Biochemist: The target is a CMP/dCMP-type deaminase domain-containing protein.

Target sequence: MKISKLVGILNDMPRKNKSSVSRKHYTIIACALDKRGRVLAMRTNDYNCSHPLQKYYAEKVGRPEAIFLHAEVATLIAARKEVYKLLIARVDMQGNPLPAKPCSICEKAIAAFGVKEIEYTQ

Starting minibinder: NEHILHVKTYDLDEPEDIAVIFWIVDKNGNVVSAEPVPMRKSELQEEIRSIVEYLEKNYGWKIRVKQ

The predicted pose of the binder on its target:
């Protein structure tokens, strides 16, 4: 998967009603790839699990109390296999890419999981 | 109590691989999405059936699927 496709997937996810939010608002998605480039997992920084559709996936895949994890770490945990490459995409409210360089804590976690490559929106 | 389950697929690099976005629209137009899910193309119809069965059984919803 290319990062431009990941941006497209993120932009196609339905958005919250923006009329009620005037503060800084952005969405992040991370995608874990194996050595062959197959997608292992994708996670956003969305912590709401109250809706029945979200509960379906929480029960099916076992969503622990990961609501405080960054998308990067949540994706690495959800992959359940060796992650070769991690893609990280961030967009503004209009869907334009924003810088998504992992923070220093996430960089250490990414390295500790043995990830060989990272790519993120600029 | 009727809800619309929307399904959107994305072809990935491997021929059998897709990513899927599922989201629900209720009668008032409120929208909630699940995380994007990787799966094989052959698994999609069973996943849809499983979601619909879960929602109907546990919440009594009437689900209409829109792909």
């Amino acid at each position: 998967m290319k990062i431009s496709k990941l941006v497209g997937i993120l932009n196609d996810m339905p958005r919250k009603n923006k009329s009620s939010v005037s503060r800084k608002h952005y969405t992040i998605i991370a995608c874990a790839l194996d050595k062959r480039g197959r997608v292992l997992a994708m996670r956003t920084n969305d912590y709401n699990c109250s809706h029945p559709l979200q509960k379906y996936y929480a029960e099916k895949v076992g969503r622990p109390e990961a609501i405080f994890l960054h998308a990067e770490v949540a994706t690495l945990i959800a992959a359940r296999k060796e992650v070769y490459k991690l893609l990280i995409a961030r967009v503004d409210m209009q869907g334009n890419p924003l810088p998504a360089k992992p923070c220093s804590i996430c960089e250490k976690a990414i390295a500790a999981f043995g990830v060989k490559e990272i790519e993120y929106t600029q | 109590n009727e809800h619309i389950l929307h399904v959107k697929t994305y072809d990935l690099d491997e021929p059998e691989d897709i990513a899927v976005i599922f989201w629900i629209v209720d009668k008032n137009g409120n929208v909630v999405s699940a995380e994007p899910v990787p799966m094989r193309k052959s698994e999609l119809q069973e996943e849809i059936r499983s979601i619909v069965e879960y929602l109907e059984k546990n919440y009594g919803w009437k689900i209409r699927v829109k792909q």

Structural biologist: All structures and binding changes here are computed predictions, not observations.

Biochemist: Binder E47 hydrogen-bonds to target Y56 and Y57 and forms a salt bridge with K60. Does E47M make a stronger partner than the parent, our best design so far?

Structural biologist: No, a predicted equivalent, so the parent stays. Methionine finds no lasting contact, suggesting those polar bonds contribute little overall.

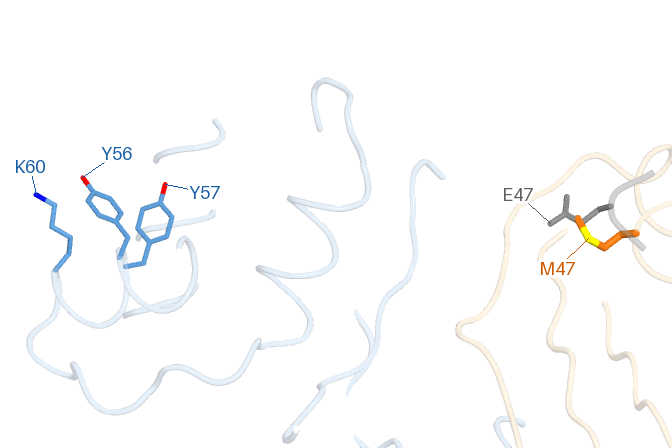
E47M beside target Y56, Y57 and K60, with the old side chain gray, the new orange and target residues blue. These views use one predicted model apiece and draw its polar contacts as dashes; a bond that most other predictions lack is treated as absent in the text.

Biochemist: Binder A34, on strand 3, touches target L53 and Y57. What does A34F do to affinity?

Structural biologist: It sharply reduces predicted affinity. The ring adds target Q54, but probably crowds a closely fitting strand.

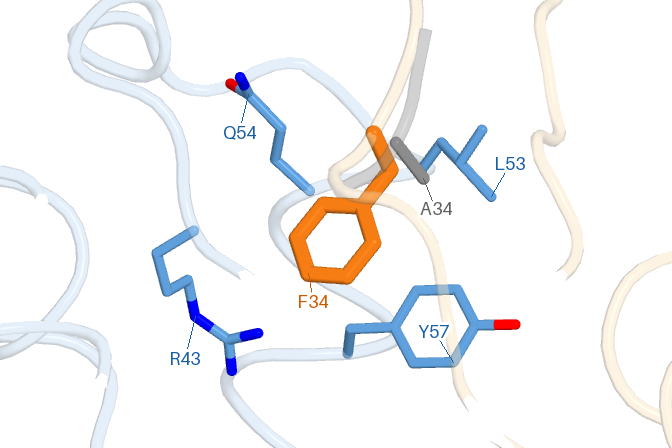
A34F with target L53, Q54 and Y57.

Biochemist: True or false: A34I, at that same spot, strengthens binding.

Structural biologist: False; modelled binding weakens. Isoleucine also reaches target Q54, while binder E35 loses its hydrogen bond to target T44's backbone. Even moderate bulk seems excessive.

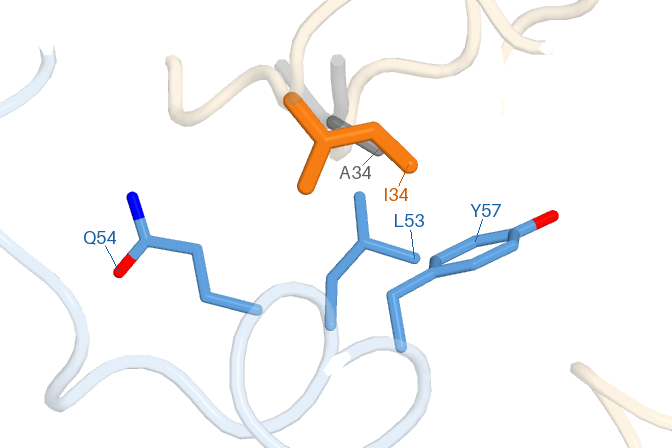
A34I with target L53, Q54 and Y57.

Biochemist: Does A34W, replacing that alanine again, tighten or loosen the complex?

Structural biologist: It greatly loosens the modelled complex. Tryptophan meets target C49, Q54 and Y57, but binder I21 leaves target I9 and D12. Limited room would explain all three replacements, so alanine stays.

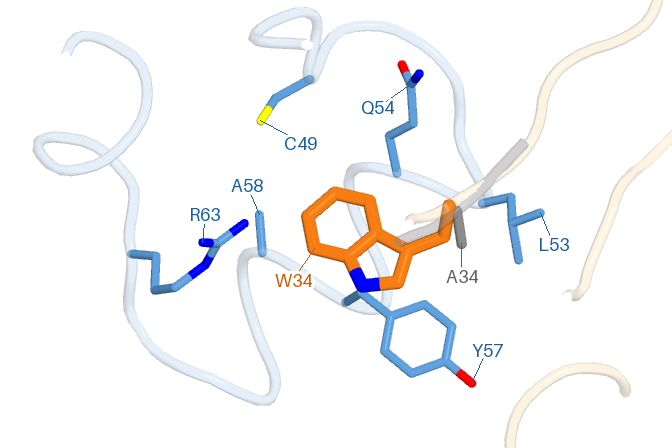
A34W with target C49, L53, Q54 and Y57.

Biochemist: Binder P36, also on strand 3, nestles against target I9, M13, I29 and M42. Is binding worse or better with P36Y?

Structural biologist: Far worse, as predicted. Tyrosine keeps those partners and hydrogen-bonds to target L10's backbone, but binder I21 loses target D12 and M13. The larger ring may displace neighboring packing.

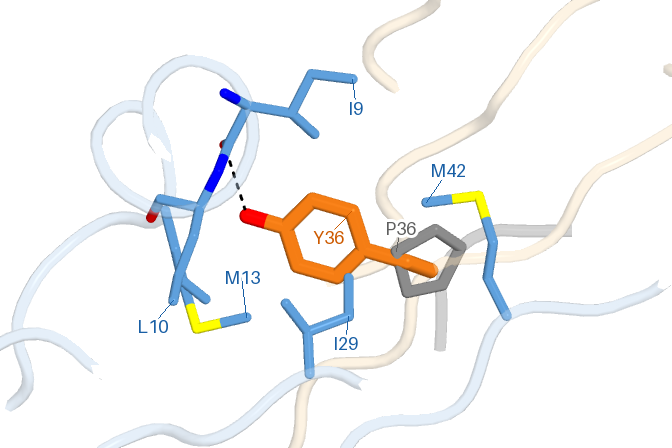
P36Y among target I9, L10, M13, I29 and M42.

Biochemist: Binder loop residue L12 touches target V39, and I21, on strand 2, touches target I9, D12 and M13. Would L12E+I21K disrupt binding?

Structural biologist: Yes, predicted binding suffers severely, and no reliable bound arrangement emerges. Burying charges against largely hydrophobic patches is probably costly, though neither edit can be blamed individually.

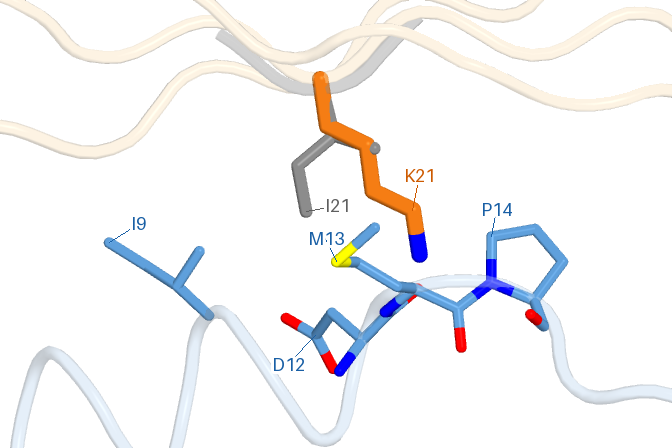
I21K superimposed on the parent's pose, beside target I9, D12, M13 and P14.

Biochemist: Binder S33, on strand 3, rests against target P14. Does S33M give the target a stronger partner?

Structural biologist: No, a weaker one in the model. Methionine contacts target H51, P52 and L53, while binder F22, I24 and V32 lose contacts nearby, suggesting competition for space.

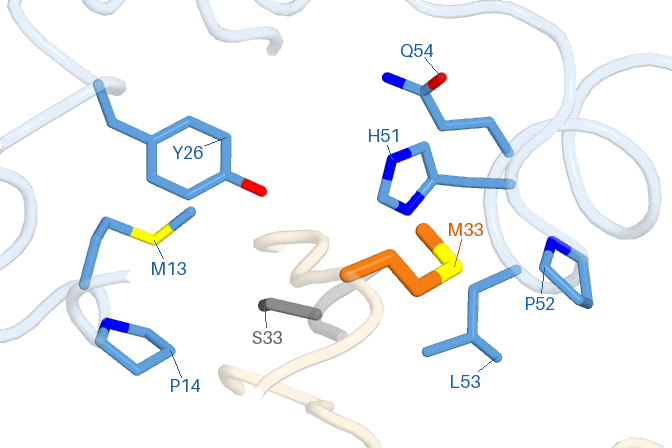
S33M with target P14, H51, P52 and L53.

Biochemist: Binder F22, on strand 2, lies against target L53 and Y57. How does F22Y affect affinity?

Structural biologist: It lowers computed affinity. The ring keeps both partners, though binder W61 loses target H51. The contacts don't clearly explain the drop; burying an unpaired hydroxyl is one possibility.

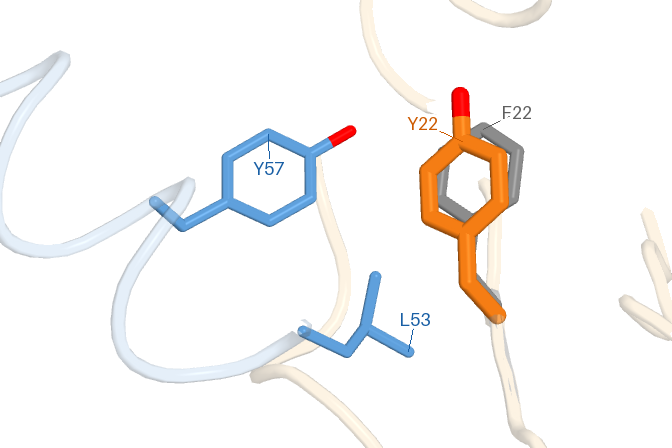
F22Y beside target L53 and Y57.

Biochemist: Binder loop residue E14 leans on target R38. True or false: E14F strengthens binding.

Structural biologist: True, predicted binding improves, and this candidate becomes the parent. Phenylalanine spreads across target R36, G37 and R38. Aromatic rings pack well against arginine and exposed backbone, which may suit this loop better than a negative charge.

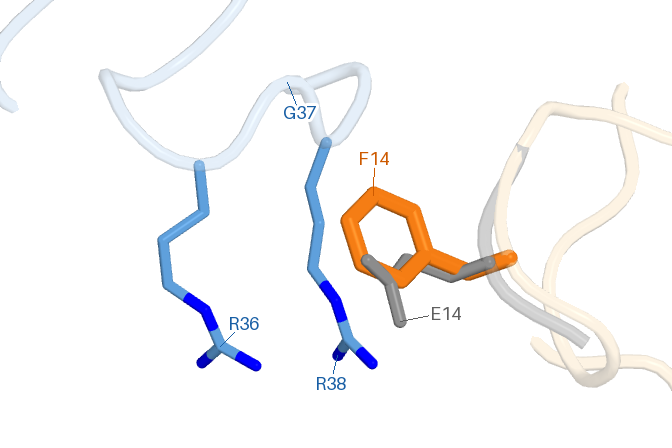
E14F beside target R36, G37 and R38.

Biochemist: Binder E35, on strand 3, touches target R43 and hydrogen-bonds to T44. Does E35M tighten or loosen the complex?

Structural biologist: It greatly tightens the modelled complex and is carried forward. Methionine keeps target R43 and reaches L53, Q54 and Y57, while binder S33 gains a hydrogen bond to target L53's backbone. Flexible hydrophobic packing against this helix apparently outweighs the lost polar bonds.

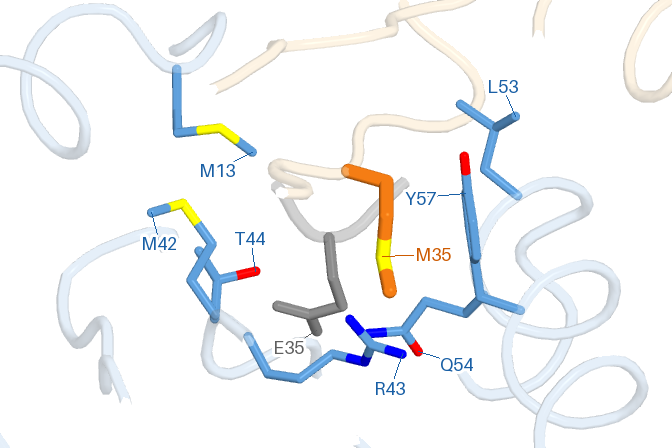
E35M with target R43, T44, L53, Q54 and Y57.

Biochemist: Binder F14 covers that arginine loop, and I51, on the binder's helix, touches target L53, Y56 and Y57. Is binding worse or better with F14T+I51Y?

Structural biologist: Much worse, by prediction. Threonine makes no stable contact; tyrosine hydrogen-bonds to target L53's backbone but loses Y57. Lost loop packing and crowding between the helices could both contribute.

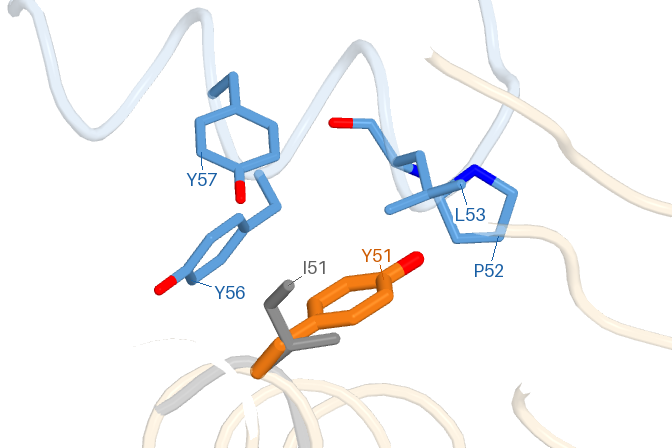
I51Y with target P52, L53, Y56 and Y57.

Biochemist: Binder M35 bridges target R43 and that target helix, while binder helix residue S50 hydrogen-bonds to target Y56. Would M35E+S50K disrupt binding?

Structural biologist: Yes, expected binding weakens. Glutamate regains its bonds to target T44 but abandons the helix, and lysine touches target Y56 without hydrogen bonding. Given E35M's result, losing methionine is the likely cause; S50K's own effect is unclear.

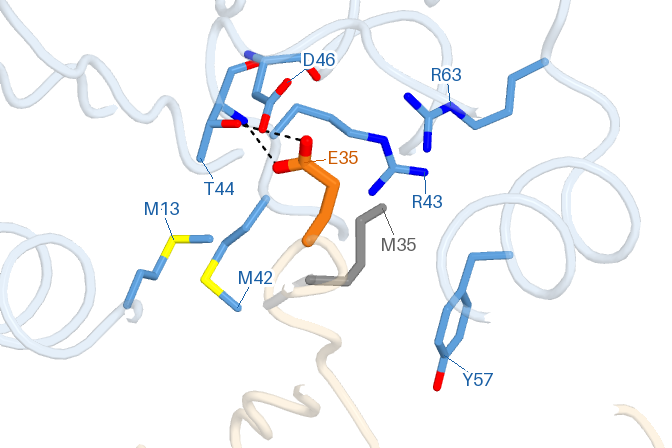
M35E with target R43, T44 and Y57.

Biochemist: Binder Y10, on strand 1, touches target I9 and hydrogen-bonds to D12; binder P38, on strand 3, touches target V39, A41 and M42. Does Y10I+P38A make a stronger partner?

Structural biologist: Yes, a stronger predicted partner, and the new parent. Isoleucine contacts target I9 and D12 without the hydrogen bond, and alanine keeps V39 and A41. Smaller side chains may settle more easily, but the contacts don't explain the gain, and neither edit earns separate credit.

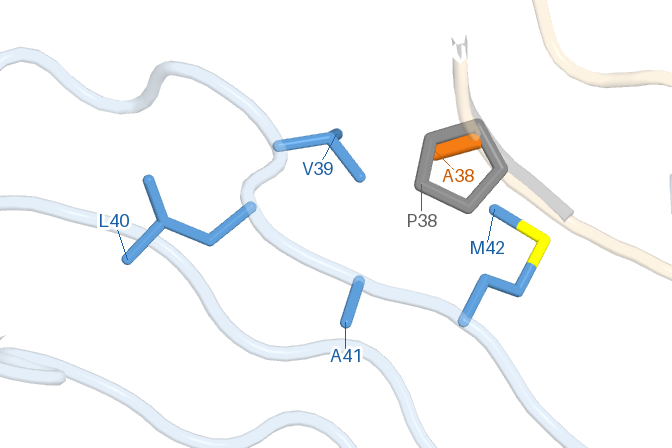
P38A with target V39, A41 and M42.

Biochemist: Binder V37, on strand 3, touches target Y57. What does V37I do to affinity?

Structural biologist: It leaves computed affinity about the same, so valine stays. Isoleucine picks up target R43 as binder M35 loses it, perhaps an even trade.

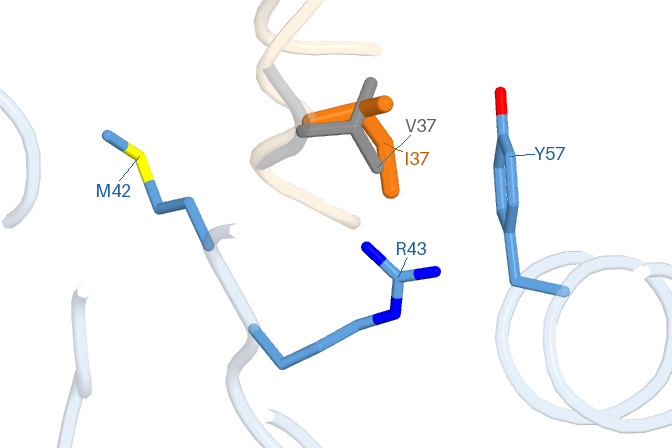
V37I with target M42, R43 and Y57.

Biochemist: Binder I21 sits against target I9, D12 and M13. True or false: I21M strengthens binding.

Structural biologist: False; predicted binding weakens. Methionine keeps target D12 and M13 but misses I9. That contact also vanishes with E14F and V37I, so isoleucine's rigid, branched shape may matter more.

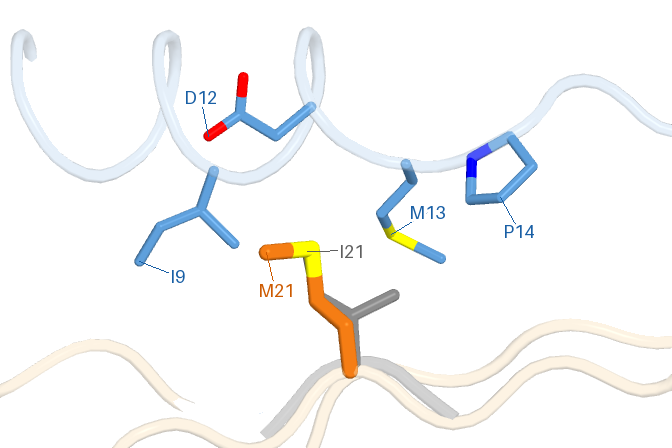
I21M with target I9, D12, M13 and P14.

Biochemist: Binder I4, on strand 1, has no persistent target contact. Does I4T tighten or loosen the complex?

Structural biologist: Neither; the modelled complex is about as tight, and the parent stays. Threonine also lies away from the target, presumably explaining the indifference.

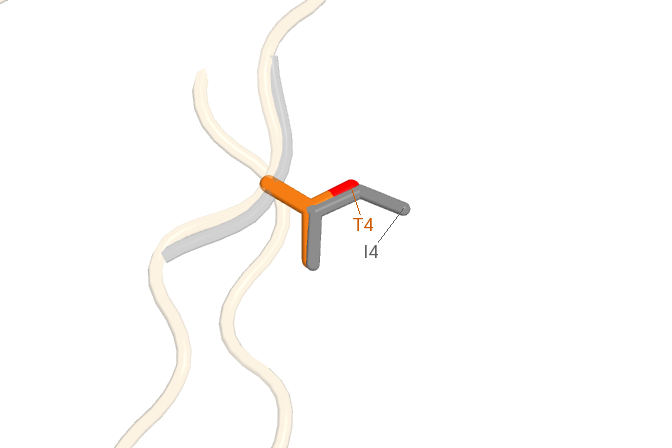
I4T, with no target residue close enough to draw.

Biochemist: Which design is best overall?

Structural biologist: The one carrying Y10I+E14F+E35M+P38A, predicted to bind far better than the start.

Final sequence: NEHILHVKTIDLDFPEDIAVIFWIVDKNGNVVSAMPVAMRKSELQEEIRSIVEYLEKNYGWKIRVKQ

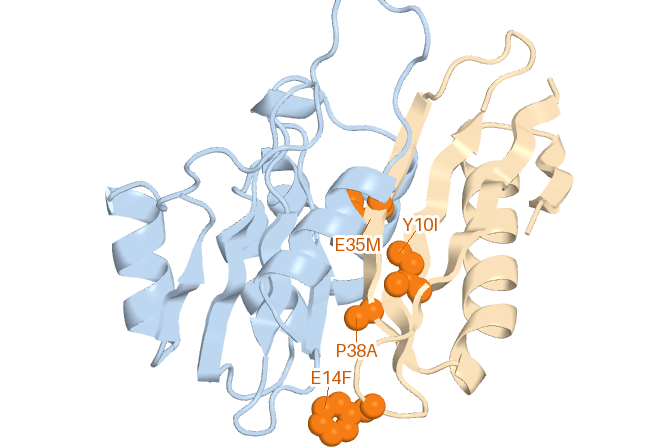
The final complex, with the target pale blue, the binder pale orange and changed side chains as orange spheres.

Biochemist: What does this target want from a binder?

Structural biologist: The predictions favor hydrophobic side chains sized to their sites. On the binder, that means flexible methionine at 35 against the target's L53 to Y57 stretch, an aromatic ring at 14 against its arginine loop, branched isoleucine at 21 and phenylalanine at 22. Strand 3 does best with compact S33, A34 and P36, and I10 with A38 is favored as a pair. Salt bridges from binder K8 to target D12 and binder D17 to target R38 persist, though their value is untested, while binder E47's seems dispensable.

The predictions discourage bulk at binder positions 33, 34 and 36, a hydroxyl at 22, charges at 12 and 21 together, and F14T+I51Y. Extra contacts alone promise little, especially when a larger side chain disturbs its neighbors' packing.